Side-chain edits in a minibinder against galactose oxidase

The target was galactose oxidase from Basidiomycota, or possibly one domain of it.

Target sequence: MPLISSWAPINLAPGAAQALTRSSHALIAHGGKAYIFGGELKPRIPVDADLHIVDLSSGQHSSIQPPSAASADETPAPRVGSALAKVGNALYLWGGRGGKDMKPLSGELWKFDLGKKDNAWEKLATKGDQPEERSYHVFTGVAPNTLYLHAGCPPTGRLSTLHALDLTTLTWKSLADAPEPARGGTVLASVPSVGTAGSLIRFGGFAGYELGGPLDIYDIAQNKWESVTPPGESPSARSVHALLGLPNPNVKKQGGLVAIMYGGERDPAPKELGHDGAGRFLSDVWGLKRTADGNWSWEKATLKEGSEVPQPRGWFAADITESGQLVVQGGLNENNERIGDAWVLTVEEA

Starting binder sequence: GLFNELLELIRELAKGNAEKFDEFESVMEKTAKKHGFSKKEKKRFKKVMKKIEPLAQKGFDKEVIHILRYLLKKLFSGGMSADKFLSKLEEYFD

Computed backbone of the complex, before any changes:
Amino acid sequence: MPLISSWAPINLAPGAAQALTRSSHALIAHGGKAYIFGGELKPRIPVDADLHIVDLSSGQHSSIQPPSAASADETPAPRVGSALAKVGNALYLWGGRGGKDMKPLSGELWKFDLGKKDNAWEKLATKGDQPEERSYHVFTGVAPNTLYLHAGCPPTGRLSTLHALDLTTLTWKSLADAPEPARGGTVLASVPSVGTAGSLIRFGGFAGYELGGPLDIYDIAQNKWESVTPPGESPSARSVHALLGLPNPNVKKQGGLVAIMYGGERDPAPKELGHDGAGRFLSDVWGLKRTADGNWSWEKATLKEGSEVPQPRGWFAADITESGQLVVQGGLNENNERIGDAWVLTVEEA
Amino acid sequence: GLFNELLELIRELAKGNAEKFDEFESVMEKTAKKHGFSKKEKKRFKKVMKKIEPLAQKGFDKEVIHILRYLLKKLFSGGMSADKFLSKLEEYFD
């Protein structure tokens, strides 16, 4: 069953690519726009604390800067390896590292309400099972009112924890730990069509080395993880990649595409790669499918003849649009240079 | 060879096995000798290793590991001079 991928560059307005050059930042696609926060341009120096906005159709760029008189307690500090999540018409920012020592920032939750005219972040007071501060975690929203926080790098080591924040009560709850090993630079895709309350899907990440399978599936209703190895060809080990669930997966019970994976950094296994080993970025595109009998399968997409392609990258930011296209912006290339371009990936079942 | 030995030690340091740092430093010194570092370059190298050592105590994070793997690949492949290699290490860690 061939999946066909195609790429289109976002034709960014003059100067926008330079302003958006960064890695280890976060991106949310919402309402025809990409919202971008954080990251670095020079190593271990956060690039800014602006909320960058890119119109996905026109390529126009604008930014919302912190108020000039704001203290660190009134707006989020510049940071690297933080994450954004979306629920409804609001962005939520949590974690990352920053400050003069590039340490994990305190676990404050920040909200940016896209419907309000004040163009400001609001710090939310949360309670309950407060997650430990960390960076390079994953943060994902599940409608109507839940944020999930998983994995990442606290001051020492890595984490396997999963927390849910209930946005109606602002209360954190610890959930079942994910299967070992603990990791950062991973993904957590929301797939609402699987399980009675939806599922969260993980593949890959970094635990001192790049991880491959199995595919790890968290059943929200049961608070339970399951690991599966789909038959056939699977993606190779990777980290700092993207895996995003489709907002409206085809509800056909057979062979339906539910998530899209792109890119990342490969494991530099010496024997396997010979002279091509260390520092390689992947450019492959994979679809995750849910079969009618309730099994999982991976399928590598074939590039549409004549399609443009982005250079291989990792440490980029990505999100899925309401129409099911993957937005990819920035990151790090194989020459260890930060990039500022942006692309839209479309994956179709033939 | 030395490159593969370094990759294995980096993996151990990423797991938080900080006692491996002395061995890592020793193999990095052999690498400097193999690539003909000058007396001044060896002194610069020793200084930057002191900046890297505290990061090993907490377990190398992915950014540290990525930079080390990239720079070592460039050094071993002949794509980067000793001076440039050290300058990049200093840029990232100093």
């Amino acid at each position: 069953m061939p999946l066909i991928s195609s790429w289109a560059p976002i034709n960014l307005a003059p100067g926008a690519a330079q302003a958006l050059t960064r890695s280890s930042h976060a991106l949310i696609a919402h309402g025809g726009k990409a919202y971008i926060f954080g990251g670095e341009l020079k190593p271990r120096i956060p690039v800014d604390a602006d909320l960058h906005i890119v119109d996905l159709s026109s390529g126009q760029h604008s930014s919302i800067q912190p108020p000039s008189a704001a203290s660190a307690d009134e707006t989020p500090a510049p940071r690297v390896g933080s994450a954004l999540a979306k629920v409804g018409n609001a962005l939520y920012l949590w974690g990352g590292r920053g400050g003069k020592d590039m340490k994990p920032l305190s676990g404050e939750l920040w909200k940016f309400d896209l419907g309000k005219k004040d163009n400001a972040w609001e710090k939310l007071a949360t309670k309950g099972d407060q997650p430990e501060e960390r960076s390079y975690h994953v943060f994902t929203g599940v409608a109507p009112n839940t944020l999930y926080l998983h994995a990442g790098c606290p001051p020492t080591g890595r984490l396997s924890t999963l927390h849910a924040l209930d946005l109606t009560t602002l209360t954190w709850k610890s959930l079942a730990d994910a299967p070992e090993p603990a990791r950062g630079g991973t993904v957590l895709a929301s797939v609402p069509s699987v399980g009675t309350a939806g599922s969260l899907i993980r593949f890959g990440g970094f635990a001192g080395y790049e991880l491959g399978g199995p595919l790890d599936i968290y059943d929200i209703a049961q608070n339970k993880w399951e690991s599966v190895t789909p038959p056939g060809e699977s993606p190779s080990a990777r980290s700092v990649h993207a895996l995003l669930g489709l907002p409206n997966p085809n509800v056909k019970k057979q062979g339906g595409l539910v998530a899209i994976m792109y890119g990342g950094e490969r494991d530099p296994a010496p024997k396997e790669l010979g002279h091509d080993g260390a520092g390689r970025f992947l450019s492959d595109v994979w679809g995750l499918k849910r079969t009618a009998d309730g099994n999982w399968s991976w399928e590598k997409a074939t590039l549409k003849e004549g399609s443009e392609v982005p250079q291989p990258r990792g440490w980029f930011a990505a999100d899925i649009t309401e129409s099911g296209q993957l937005v990819v912006q920035g990151g790090l290339n194989e020459n260890n240079e930060r990039i500022g371009d942006a692309w839209v990936l479309t994956v179709e079942e033939a | 060879g030395l490159f593969n030995e370094l990759l294995e030690l980096i993996r151990e340091l990423a797991k938080g096995n900080a006692e491996k740092f002395d061995e890592f430093e020793s193999v990095m010194e052999k690498t400097a000798k193999k690539h003909g570092f000058s007396k001044k370059e060896k002194k610069r190298f020793k200084k930057v290793m002191k900046k890297i050592e505290p990061l090993a105590q907490k377990g190398f994070d992915k950014e540290v590991i990525h930079i080390l793997r990239y720079l070592l690949k460039k050094l071993f492949s002949g794509g980067m001079s000793a001076d440039k290699f050290l300058s990049k290490l200093e840029e990232y860690f100093d």

All structures and outcomes described here were computed, and none was checked by experiment.

The first candidate changed binder leucine 7 to glutamate and tyrosine 70 to arginine. Leu7 had grazed target Pro268, while Tyr70 had rested against target Asn335 and Asn336, hydrogen bonding to the Asn335 backbone. Under these edits, predicted affinity fell sharply, and the starting design was retained. The binder could not be placed reliably on the target, so no new contacts were available to explain the fall.

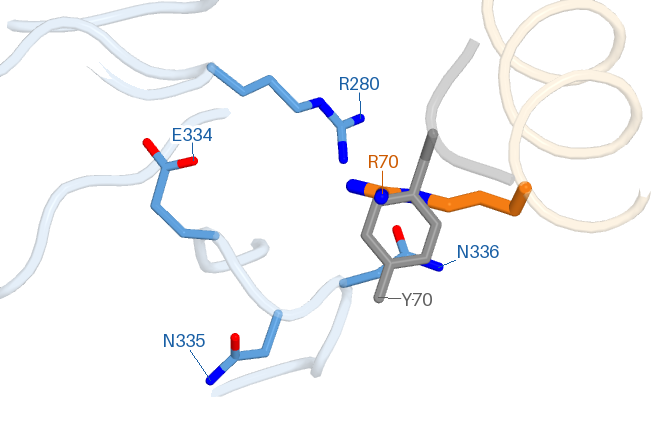
Binder tyrosine 70 to arginine, with the old side chain in gray, the new one in orange, and target Arg280, Glu334, Asn335 and Asn336 in blue. Here and below, any dashes link polar atoms that lie close in one sampled model; a bond that most other predictions lack is treated as absent in the text.

The next candidate changed only binder leucine 7, beside target Pro268, to tyrosine. The modelled result was a loss of binding, and the edit was dropped. Tyr7 hydrogen bonded to target Asp267 and the Pro268 backbone and touched Pro270, but binder Arg69 lost its salt bridges to target Glu210 and Glu265. Accommodating the ring may have cost more than its contacts repaid.

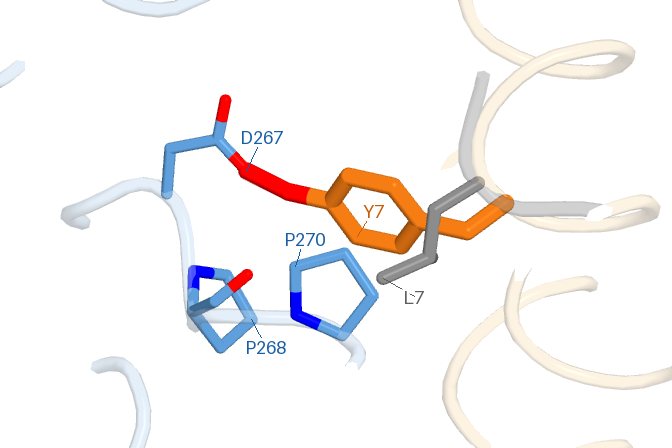
Binder leucine 7 to tyrosine, with target Asp267, Pro268 and Pro270.

Binder arginine 11, which lay against target Tyr209 from the first helix, was changed to isoleucine. This candidate was predicted to bind worse and was set aside. Ile11 only brushed target Gly208 and Tyr209, suggesting that the shorter, branched side chain lacked the necessary reach.

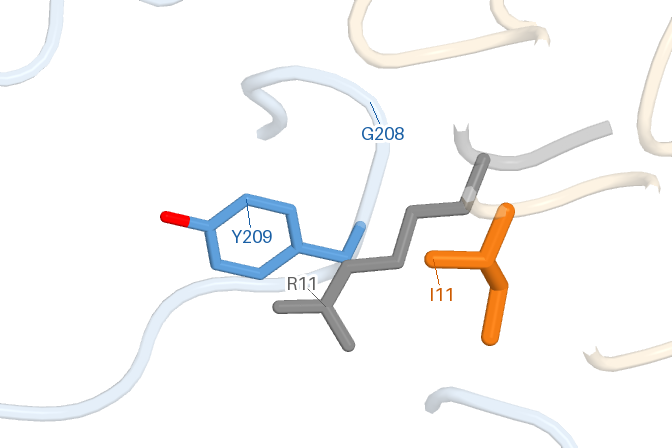
Binder arginine 11 to isoleucine, with target Gly208 and Tyr209.

Another candidate changed binder lysine 62 to arginine and glutamate 91 to aspartate. Lys62, on the fourth helix, had nestled among target Phe206, Val240 and Trp315, with salt bridges to Glu210 and Glu265 and a hydrogen bond to Ser239. Binder Glu91 had scarcely reached target Pro43. In the prediction, this candidate performed worse than the best design so far and was discarded. Arg62 met target Tyr136, Phe206 and Trp315 and kept the hydrogen bond, but formed neither salt bridge, while Asp91 made no lasting contact. The broad guanidinium group may have fitted poorly, although the edits were not tested separately.

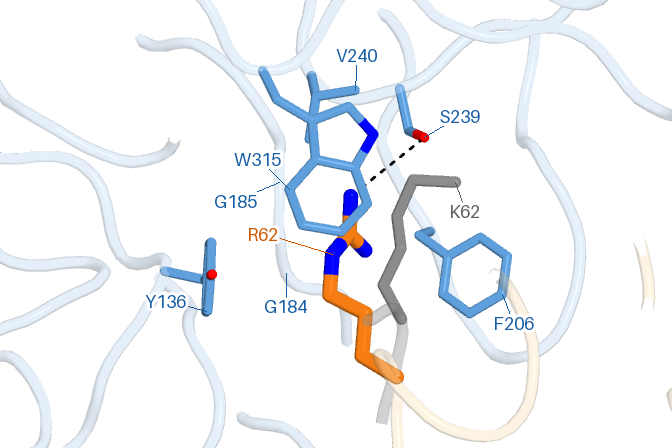
Binder lysine 62 to arginine, with target Tyr136, Phe206, Ser239, Val240 and Trp315.

Binder lysine 62 to valine was then paired with arginine 69 to tyrosine. Both original residues had formed salt bridges with target Glu210 and Glu265, and Arg69 had also touched target Pro268. Relative to the best design so far, computed affinity was greatly lowered, and neither edit was kept. No dependable bound arrangement emerged. Removing both positive partners of those glutamates was a plausible cause.

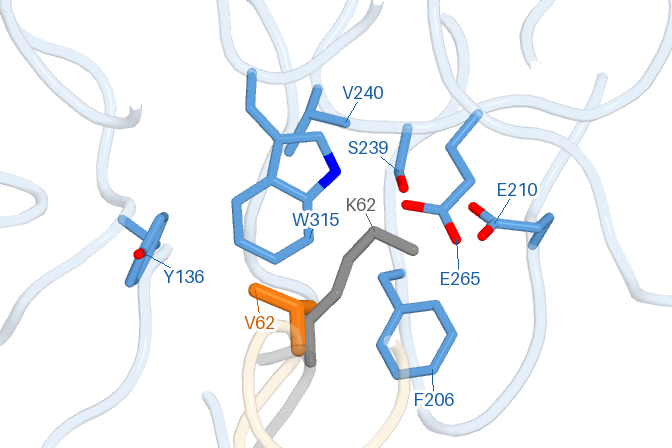
Binder lysine 62 to valine, with target Phe206, Glu210, Glu265 and Trp315.

Farther along the fourth helix, binder lysine 73 was changed to arginine. The lysine had touched target Ala278 and hydrogen bonded to its backbone. Under this edit, predicted affinity rose sharply, making the candidate the best design so far. Arg73 kept those contacts, lay against target Asp276 and Arg280, and added a hydrogen bond to the Glu334 backbone. A guanidinium group can donate hydrogen bonds in several directions, which probably outweighed the nearby positive charge of target Arg280.

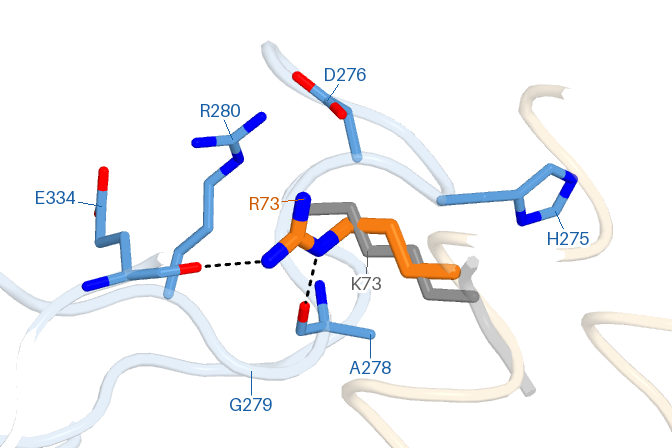
Binder lysine 73 to arginine, with target Asp276, Ala278, Arg280 and Glu334.

With Arg73 in place, the next candidate changed binder leucine 7 to isoleucine, lysine 15 to methionine and lysine 62 to leucine. Leu7 had touched target Pro268, Lys15 had touched target Tyr209, and Lys62 had held its aromatic contacts and salt bridges. The modelled result was improved binding, and all three edits were carried forward. Ile7 stayed against target Pro268, and Met15 skimmed target Ala207 and Gly208. Leu62 gave up the salt bridges and settled among target Tyr136, Phe206 and Trp315. A nonpolar side chain may have suited these rings by avoiding the cost of burying a charge, but no single edit could be credited.

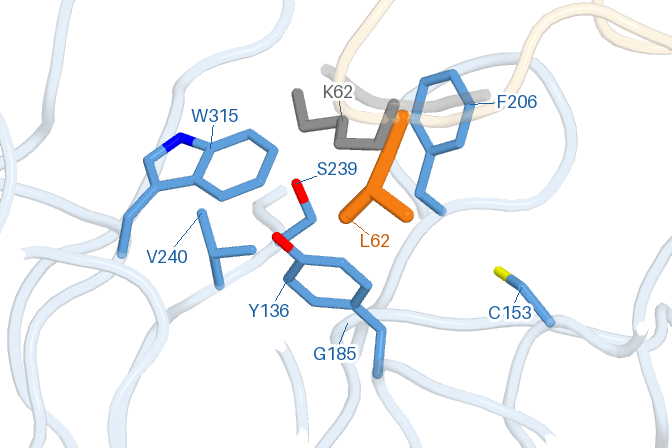
Binder lysine 62 to leucine, with target Tyr136, Phe206 and Trp315.

Binder glutamate 63 to aspartate came next, together with glutamate 91 to isoleucine. Glu63 had formed a salt bridge with target Arg97 and touched Trp315, close to the like-charged Glu40. Binder Glu91 had grazed target Pro43. This candidate was predicted to bind far worse and was dropped. Asp63 paired with target Arg44 and Arg97 but left Trp315, and Ile91 found no stable partner. The binder shifted, and its Phe60 lost a backbone hydrogen bond to target Arg158. The shorter acid may have pulled the binder out of position, though its effect was not isolated.

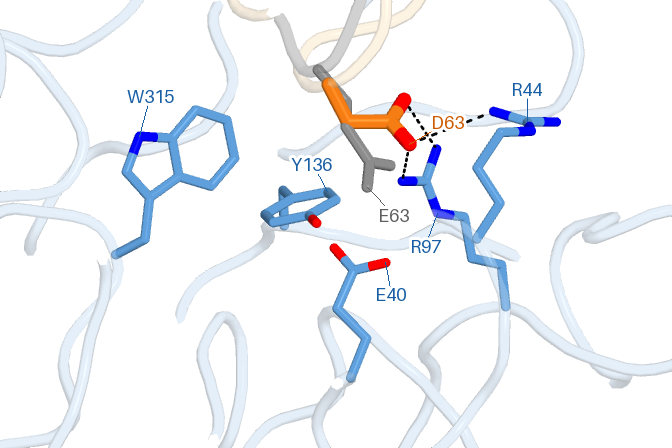
Binder glutamate 63 to aspartate, with target Glu40, Arg44, Arg97 and Trp315.

The following candidate changed binder leucine 55 to glutamate and isoleucine 65 to threonine. Leu55, on the third helix, had made no consistent target contact, while Ile65 had leaned on target Phe206. In the prediction, this candidate outperformed the best design so far and replaced it. Glu55 formed a salt bridge with target Arg44, and Thr65 stayed against target Phe206, although binder Glu63 lost its bridge to target Arg97. The new charge pair offered a possible explanation, but either edit could have contributed.

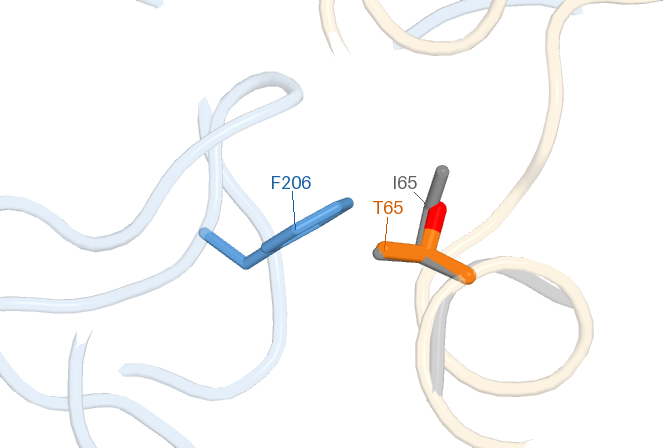
Binder isoleucine 65 to threonine, with target Phe206.

Back on the first helix, binder arginine 11 was changed to threonine and alanine 14 to tryptophan. Arg11 had touched target Tyr209 and by now also paired with Asp267. Binder Ala14 had sat against target Phe206 and Gly208, with a backbone hydrogen bond to Arg158. Relative to the best design so far, computed affinity was greatly lowered, and both edits were discarded. Thr11 hydrogen bonded to the target Gly208 backbone, and Trp14 spread onto target Cys153, Arg158 and Ala207. However, the Asp267 salt bridge disappeared and the binder moved, perhaps because the indole ring needed too much room.

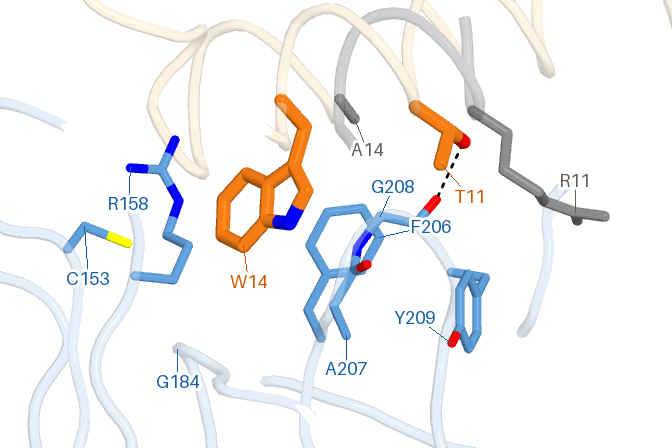
Binder alanine 14 to tryptophan and arginine 11 to threonine, with target Cys153, Arg158, Phe206, Gly208 and Tyr209.

Binder alanine 14 to tryptophan was also combined with arginine 69 to lysine. Ala14 had made the contacts just described, and Arg69 had bridged target Glu210 and Glu265 while touching Pro268 and Ala278. Under these edits, predicted affinity dropped steeply, and neither was kept. Trp14 sat much as in the previous candidate, while Lys69 traded both salt bridges for a hydrogen bond to the target Gly208 backbone. The binder shifted again, which suggested a role for the shared tryptophan, although that edit was never tested alone.

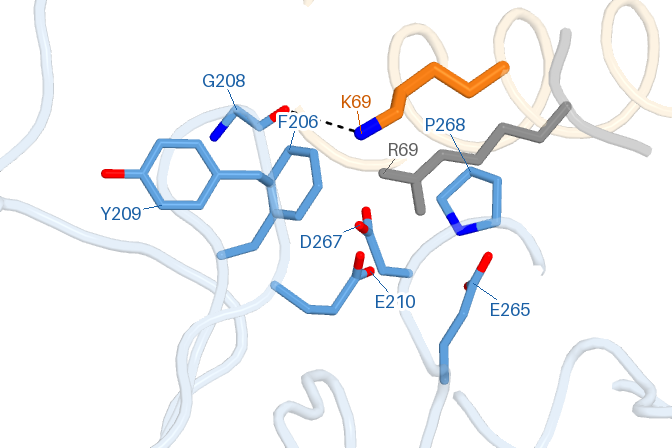
Binder arginine 69 to lysine, with target Gly208, Glu210, Glu265 and Pro268.

Another candidate changed binder phenylalanine 60 to tryptophan and tyrosine 70 to serine. Phe60, in a loop, had made a backbone hydrogen bond to target Arg158, and Tyr70 had covered target Asn335 and Asn336. The modelled result was a large loss of binding, so the pair was set aside. Trp60 preserved the backbone bond. Ser70 touched target Arg280 and hydrogen bonded to Asn336 but no longer reached Asn335. Both candidates lacking binder Tyr70 fared badly, hinting that its ring mattered, though each carried a second edit.

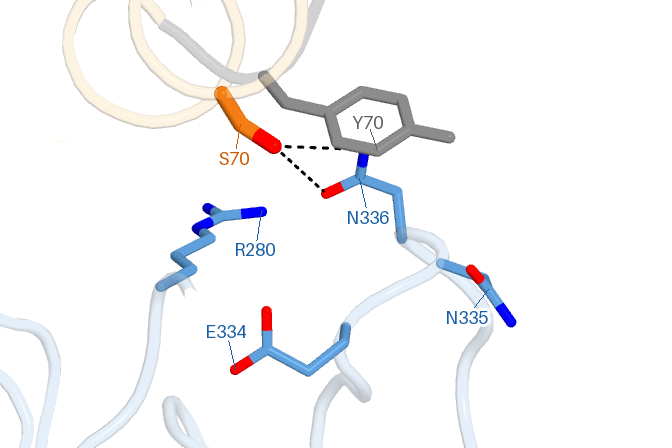
Binder tyrosine 70 to serine, with target Arg280, Asn335 and Asn336.

Binder leucine 62, seated among target Tyr136, Phe206 and Trp315, was changed to serine. In the prediction, this candidate performed worse than the best design so far, and leucine stayed. Ser62 still touched target Phe206 and Trp315 but lost Tyr136. The small polar side chain probably filled the aromatic pocket less well.

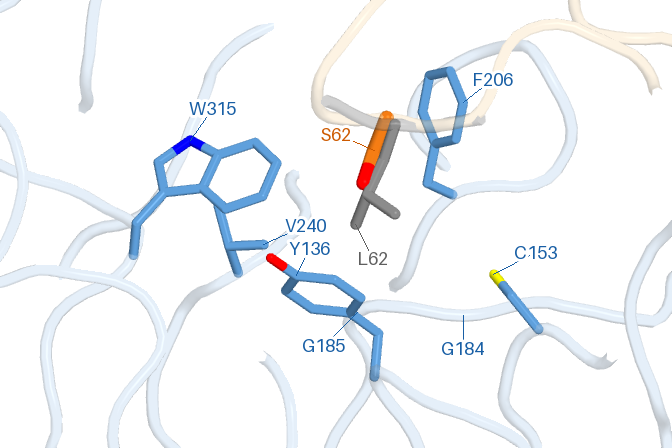
Binder leucine 62 to serine, with target Tyr136, Phe206 and Trp315.

The best design overall carried Ile7, Met15, Glu55, Leu62, Thr65 and Arg73. It had a confidently modelled interface and was predicted to bind far better than the start.

Final binder sequence: GLFNELIELIRELAMGNAEKFDEFESVMEKTAKKHGFSKKEKKRFKKVMKKIEPEAQKGFDLEVTHILRYLLRKLFSGGMSADKFLSKLEEYFD

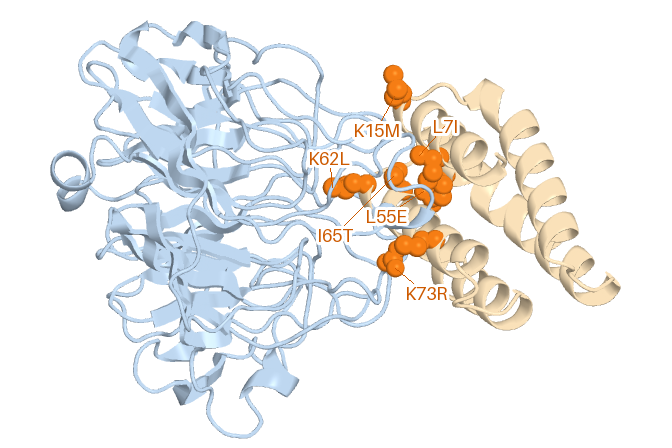
The final complex, with the target in pale blue, the binder in pale orange and the side chains that differ from the start as orange spheres.

The predictions favored an interface carried by the binder's fourth helix. The clearest preferences were arginine at 73, bonding to the target backbone at Ala278, Gly279 and Glu334, and a medium-sized nonpolar residue at 62, against target Tyr136, Phe206 and Trp315. Paired edits gave less direct support to binder Glu63 beside target Trp315, binder Arg69 facing target Glu210 and Glu265, and binder Tyr70 over target Asn335 and Asn336. Binder His66 hydrogen bonded to target Glu265 and Asn336 but was never varied.

Around that helix, the predictions favored a long arginine at binder position 11 and, more tentatively, an aliphatic residue at 7, a small one at 14 and an acid at 55 facing target Arg44. They disfavored candidates with bulky rings at binder positions 7 or 14, or shorter side chains at 11, 63, 69 or 70, even when those edits brought new contacts.